A tryptophan on a helix of the target, a transcriptional regulator, is the landmark of this binding site, with a proline, an arginine and a histidine nearby. The binder is a nanobody (VHH). All structures and binding effects described here are computed, not measured.

Target sequence: MMNKAIKKAIKIAGSQKKLADLCGVKQPTVWRWLHGGGITFRYLKSIVESSGGEIKPHELNKDFENLTKFLKQN

Starting nanobody: EVQLVESGGGLVQPGGSLTLSCAASGFTFSSANMAWYRQAPGKKRELVAAIDSDGNTDYMDSVKGRFTISRDNAKNSVYLQMNSLRAEDTAVYYCAAYLDSNDDETYWGQGTLVTVSS

Co-folded model of the target and the binder:
């Protein structure tokens, strides 16, 4: 199952290698993110920034999504 | 035409080792990114390990420390060294190639069966 948010981030950056460069990783790490390998919290900021804000942190990380939903409920 | 031919699968005991090979043709191998995937019965195909054209690697957590992906550009081949095999590693293993043009174009081999059973 491919990660749709990462697929979008790759398209915005132009390639897997370009996204990897923007995030300070190598292309196999982006390939792993794309194919469901999990994205550690440290990379969320750089992925979001690489997209110009089009990708949101909650689209990349399930724990962040759950926290965001909790906070919206007050 | 792109061709990826896997070999080296077989029956192995838990704790054993096996080396898979994938011979590639029909594209500029030294510029390609390569990966191994696997598909167990009734499961979705999952990434195992990836290696880019510069030799950088990454692994799924389930195999990290046990499996090693490598490539030999002179032989147009990618390898998967599998150590400390477990029953859950039983699957058909597929070689894959990704060309740098975009993320939607992946080429697949026909697969080689690895069975880990006592």
């Amino acid at each position: 199952m491919m990660n749709k948010a990462i697929k979008k981030a790759i398209k915005i950056a132009g390639s897997q290698k370009k996204l990897a460069d923007l995030c300070g990783v190598k292309q196999p790490t982006v390939w792993r993110w794309l194919h469901g390998g999990g994205i550690t919290f440290r990379y969320l900021k750089s992925i979001v920034e690489s997209s110009g804000g089009e990708i949101k942190p909650h689209e990349l990380n399930k724990d962040f999504e759950n926290l965001t939903k909790f906070l919206k409920q007050n | 035409e792109v061709q990826l031919v896997e070999s080296g699968g077989g029956l192995v005991q838990p704790g054993g080792s096996l080396t898979l090979s994938c011979a590639a043709s029909g594209f500029t191998f030294s510029s390609a990114n390569m990966a191994w995937y696997r598909q167990a019965p009734g499961k979705k195909r999952e990434l195992v390990a990836a290696i880019d054209s510069d030799g950088n690697t990454d692994y799924m957590d389930s195999v990290k420390g046990r499996f090693t992906i490598s490539r030999d550009n002179a032989k147009n081949s990618v390898y998967l060294q599998m150590n400390s095999l477990r029953a859950e590693d039983t699957a058909v293993y597929y070689c894959a190639a990704y060309l740098d043009s975009n993320d939607d174009e992946t080429y697949w081999g026909q697969g080689t069966l690895v069975t880990v059973s006592s």

Numbering runs sequentially along each chain and follows no antibody scheme. At the start, target Trp31 meets the binder's Ala35, Tyr37, Leu47 and Tyr98, while the CDR2 loop lies against target Pro28. Each step changes the incumbent, the best design so far.

## Step 1: D58V

Asp58 in CDR2 rests against target Pro28, hydrogen-bonds to Thr29 and forms a salt bridge with Arg32. What happens with valine there?

Prediction: A large loss, with no reliable placement of the binder. Valine can form neither polar interaction, which is the likely cause.

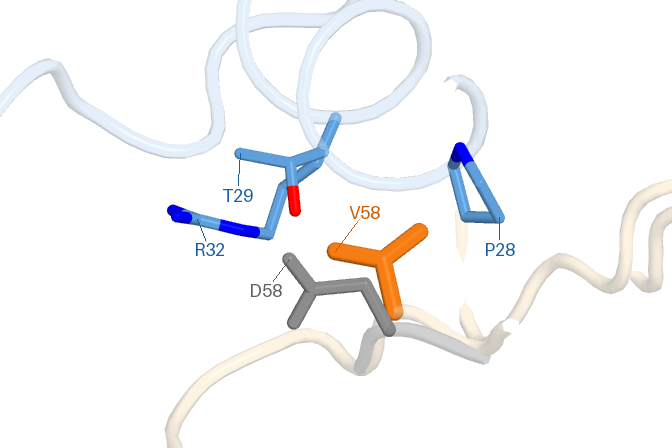
D58V overlaid on the incumbent's pose, with the old side chain gray, the new one orange and target Pro28, Thr29 and Arg32 blue. In every panel, a dashed line is a polar contact in that particular model; the discussion ignores those that don't recur across predictions.

## Step 2: T57Y

Thr57 in CDR2 only grazes target Pro28. How does the larger, aromatic tyrosine fare?

Prediction: The variant outperforms in silico and becomes the incumbent. Tyr57 also just brushes Pro28, so the contacts do not explain the gain.

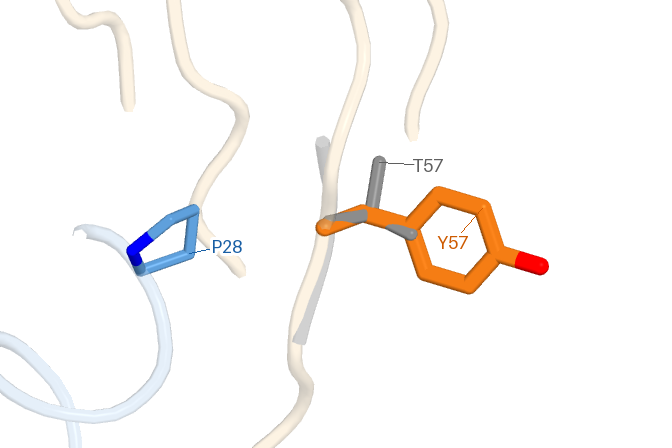
T57Y beside target Pro28.

## Step 3: A50G

Ala50 in CDR2 sits against target Pro28 and Trp31. What does removing its methyl group do?

Prediction: The change is computed to be strongly unfavorable, and no dependable complex emerges. The methyl probably fills a small space by the two rings, and glycine may also loosen the backbone.

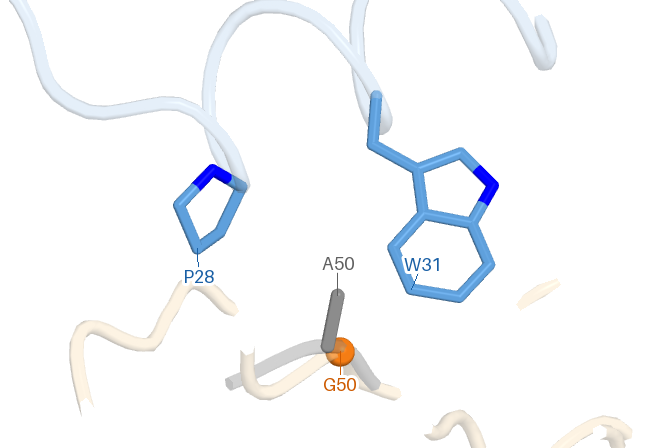
A50G with target Pro28 and Trp31.

## Step 4: D52S/D58Y

In CDR2, Asp52 touches target Pro28, while Asp58 engages Pro28, Thr29 and Arg32. What if they become serine and tyrosine?

Prediction: The effect is strongly negative, and the binder's position is uncertain. Losing the salt bridge is a plausible cause, although either change could contribute.

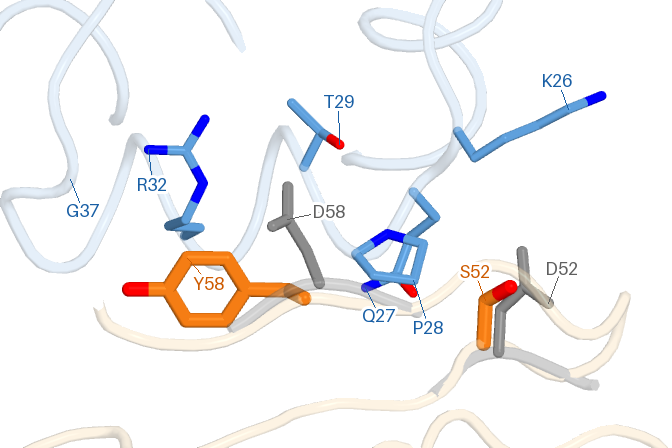
D52S/D58Y overlaid on the incumbent's pose near target Pro28, Thr29 and Arg32.

## Step 5: Y57T/Y98G

Tyr57 in CDR2 skims target Pro28, and Tyr98 in CDR3 leans on Gln16 and Trp31. What follows from restoring threonine at one and putting glycine at the other?

Prediction: The pair underperforms in silico. Thr57 still skims Pro28 and Gly98 hardly reaches Trp31, though binder Leu47 gains contact with target Arg32. Undoing step 2 and removing the ring at 98 may both carry a cost.

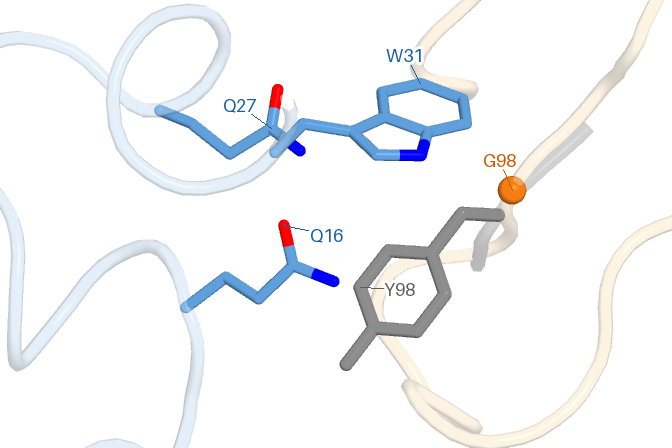
Y98G with target Gln16, Gln27 and Trp31.

## Step 6: D58T

Binder Asp58 uses its carboxylate to engage target Thr29 and Arg32. How does threonine, small and polar, compare?

Prediction: Computed affinity is far lower, with no trustworthy pose. A hydroxyl can hydrogen-bond, but presumably cannot replace a negative charge next to arginine.

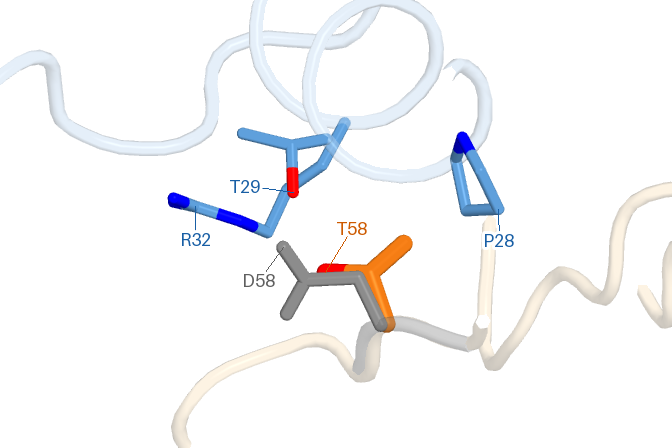
D58T overlaid on the incumbent's pose with target Pro28, Thr29 and Arg32.

## Step 7: D58N

Asparagine is a neutral near-copy of aspartate. What does it do at binder position 58, facing target Pro28, Thr29 and Arg32?

Prediction: The loss is large, and the complex is left unresolved. Because size and shape hardly change, this points to the charge as the important feature.

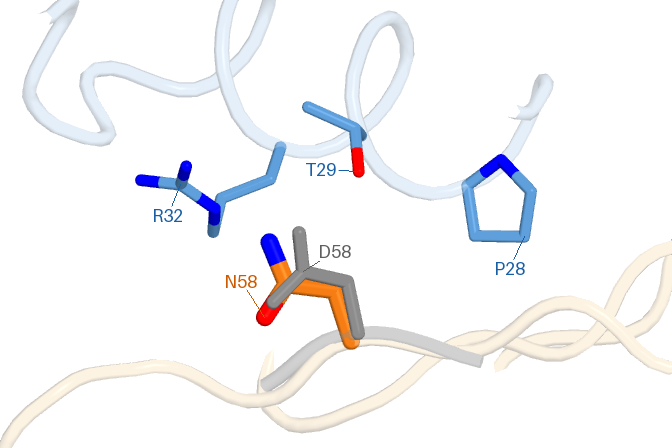
D58N set on the incumbent's pose beside target Pro28, Thr29 and Arg32.

## Step 8: D58I

Besides its polar bonds to target Thr29 and Arg32, binder Asp58 touches the nonpolar ring of Pro28. How does hydrophobic isoleucine perform?

Prediction: It underperforms by a wide margin in silico, without a credible binding mode. Any packing it offers apparently cannot repay the lost polar bonds.

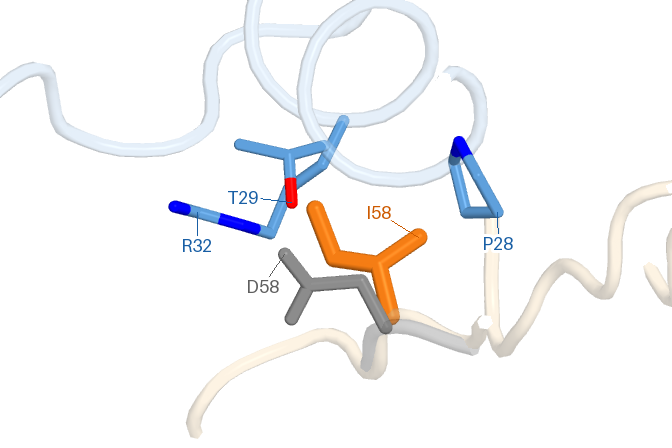
Target Pro28, Thr29 and Arg32 with D58I overlaid on the incumbent's pose.

## Step 9: N56M/D58H

Asn56 in CDR2 lies along target Lys26 and Pro28, close to where Asp58 meets Thr29 and Arg32. What do methionine and histidine bring?

Prediction: Together they are computed to be highly unfavorable, and the binder cannot be placed reliably. Histidine lacks aspartate's negative charge, which may be explanation enough. Methionine's own effect is unknown.

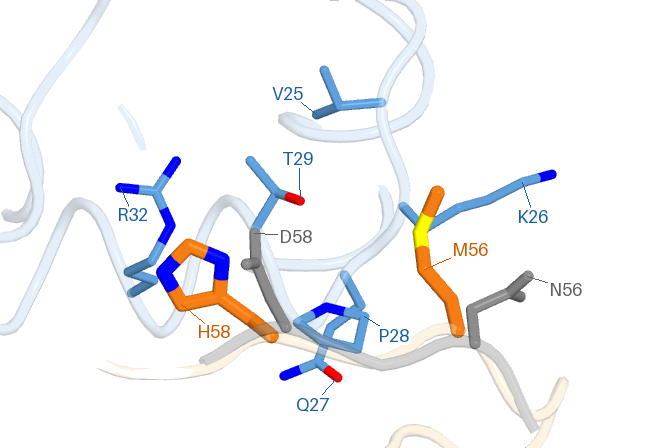
N56M/D58H overlaid on the incumbent's pose near target Lys26, Pro28, Thr29 and Arg32.

## Step 10: N33D/Y98P

Asn33 in CDR1 contacts target Gln27 and Trp31, and Tyr98 in CDR3 contacts Gln16 and Trp31. What comes of an acid at the first and proline at the second?

Prediction: The effect is negative. Asp33 retains only Gln27, and Pro98 only Trp31. Reduced packing, the new charge or proline's constraint on the backbone could each be responsible.

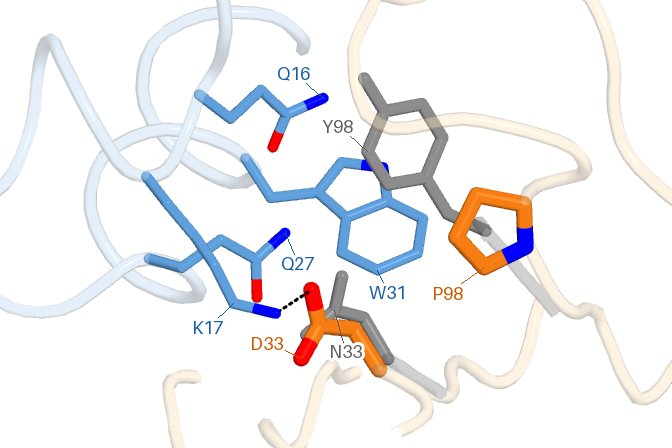
N33D/Y98P with target Gln16, Lys17, Gln27 and Trp31.

## Step 11: Y98H/S101N

In CDR3, Tyr98 touches target Gln16 and Trp31, while Ser101 has no consistent partner. How do histidine and asparagine compare?

Prediction: A gain, and both changes are carried forward. His98 keeps the Trp31 contact, Asn101 reaches target Lys17, and binder Asp103 settles against Gln16 and hydrogen-bonds to its backbone. The broader reach of CDR3 probably helps, though neither change can be credited alone.

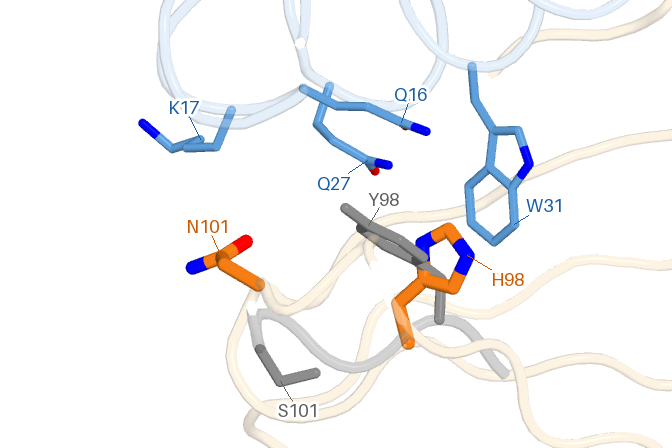
Y98H/S101N with target Gln16, Lys17, Gln27 and Trp31.

## Step 12: D52N

Asp52 in CDR2 lies against target Pro28. What happens when its acid becomes an amide?

Prediction: Modelled affinity is much lower, and no clear pose remains. A proline contact does not explain this. The charge might support the loop's shape or attract the lysine-rich target from a distance.

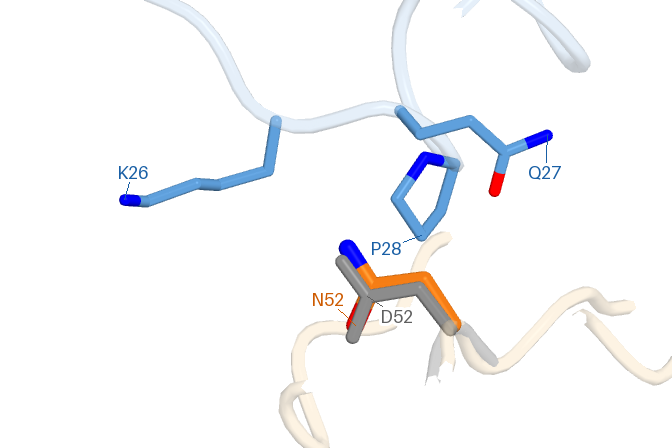
D52N overlaid on the incumbent's pose with target Lys26, Gln27 and Pro28.

## Step 13: M34V/T106L

Met34 in CDR1 makes only glancing contact with target Trp31, and Thr106 in CDR3 has no lasting target contact. What do valine and leucine do here?

Prediction: The effect is positive, making this the new incumbent. Leu106 now rests on Trp31, Val34 stays marginal, and the backbone of binder Asn101 hydrogen-bonds to target Ser15. Extra hydrophobic cover for the tryptophan is a plausible reason, but the changes are not tested separately.

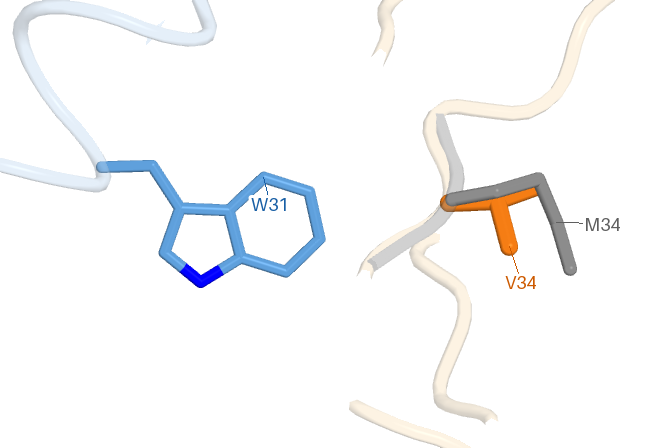
M34V near target Trp31.

## Step 14: D52E

Glutamate has the same charge as binder Asp52 and is one carbon longer. How does it fare against target Pro28?

Prediction: It is computed to be very unfavorable, leaving the binding mode undefined. Taken with step 12, this suggests that the position needs both aspartate's charge and its short reach.

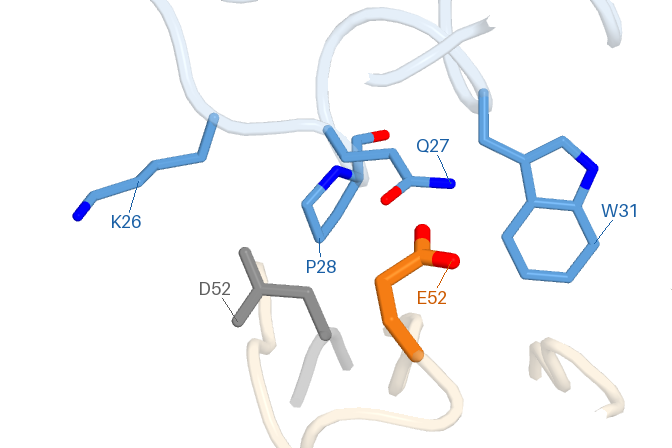
D52E with target Lys26, Gln27, Pro28 and Trp31.

## Step 15: N56T/H98P

Binder Asn56 meets target Lys26 and Pro28, and binder His98 meets Trp31. What if they become threonine and proline?

Prediction: The variant underperforms heavily in silico. Thr56 keeps only Lys26, and Pro98 scarcely reaches Trp31. Binder Asn101 loses target Ser15 and Lys17, and Leu106 leaves Trp31. New hydrogen bonds from binder Asn33 to Gln27 and Asp103 to Gln16 do not compensate. Proline may reshape CDR3, although threonine could share the blame.

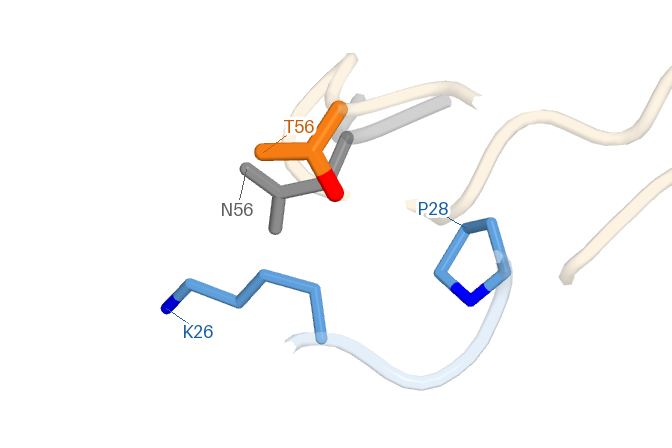
N56T beside target Lys26 and Pro28.

## Step 16: D58Q

Binder Asp58 still engages target Pro28, Thr29 and Arg32. What is the effect of glutamine, a longer, flexible amide?

Prediction: A large loss, with no convincing complex. Like every other replacement tried here, glutamine lacks the negative charge that Arg32 seems to require.

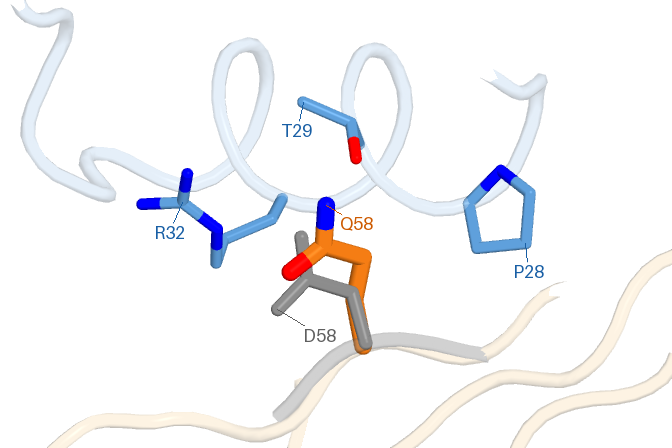
D58Q overlaid on the incumbent's pose with target Pro28, Thr29 and Arg32.

## What the target wants

The best design is the incumbent from step 13, carrying M34V/T57Y/Y98H/S101N/T106L. It far outperforms the start in silico, and its interface is modelled with confidence.

Final nanobody: EVQLVESGGGLVQPGGSLTLSCAASGFTFSSANVAWYRQAPGKKRELVAAIDSDGNYDYMDSVKGRFTISRDNAKNSVYLQMNSLRAEDTAVYYCAAHLDNNDDELYWGQGTLVTVSS

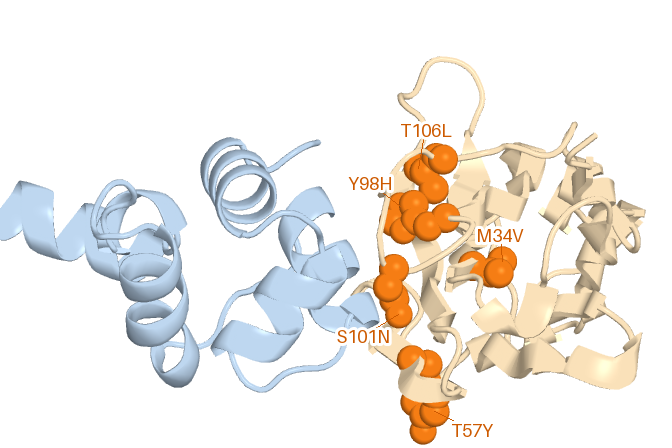
The final complex, with the target pale blue, the binder pale orange and side chains that differ from the start as orange spheres.

The predictions favor a closely fitted CDR2 around target Pro28. Binder Asp58 supplies a short acid for Thr29 and Arg32, Ala50 puts a methyl against Pro28 and Trp31, and Asp52 is preferred over both its amide and the longer acid. Tyrosine is favored over threonine at 57 for reasons the contacts leave open. Asn56 touches target Lys26 and Pro28 but is never varied alone.

Around target Trp31, the favored binder offers Ala35, Leu47, His98 and Leu106, while framework Tyr37 hydrogen-bonds to Trp31 and His35. Polar CDR3 residues extend the interface: Asn101 meets target Ser15 and Lys17, and in the final model it is Asp104, rather than Asp103, that bonds to the Gln16 backbone.

The predictions argue against replacing either CDR2 aspartate or trimming Ala50 to glycine. They also disfavor glycine or proline at 98, though only on the evidence of paired changes. They favor keeping those short acids in place, surrounding the tryptophan with aromatic and hydrophobic side chains, and giving CDR3 polar groups for the edge of the site.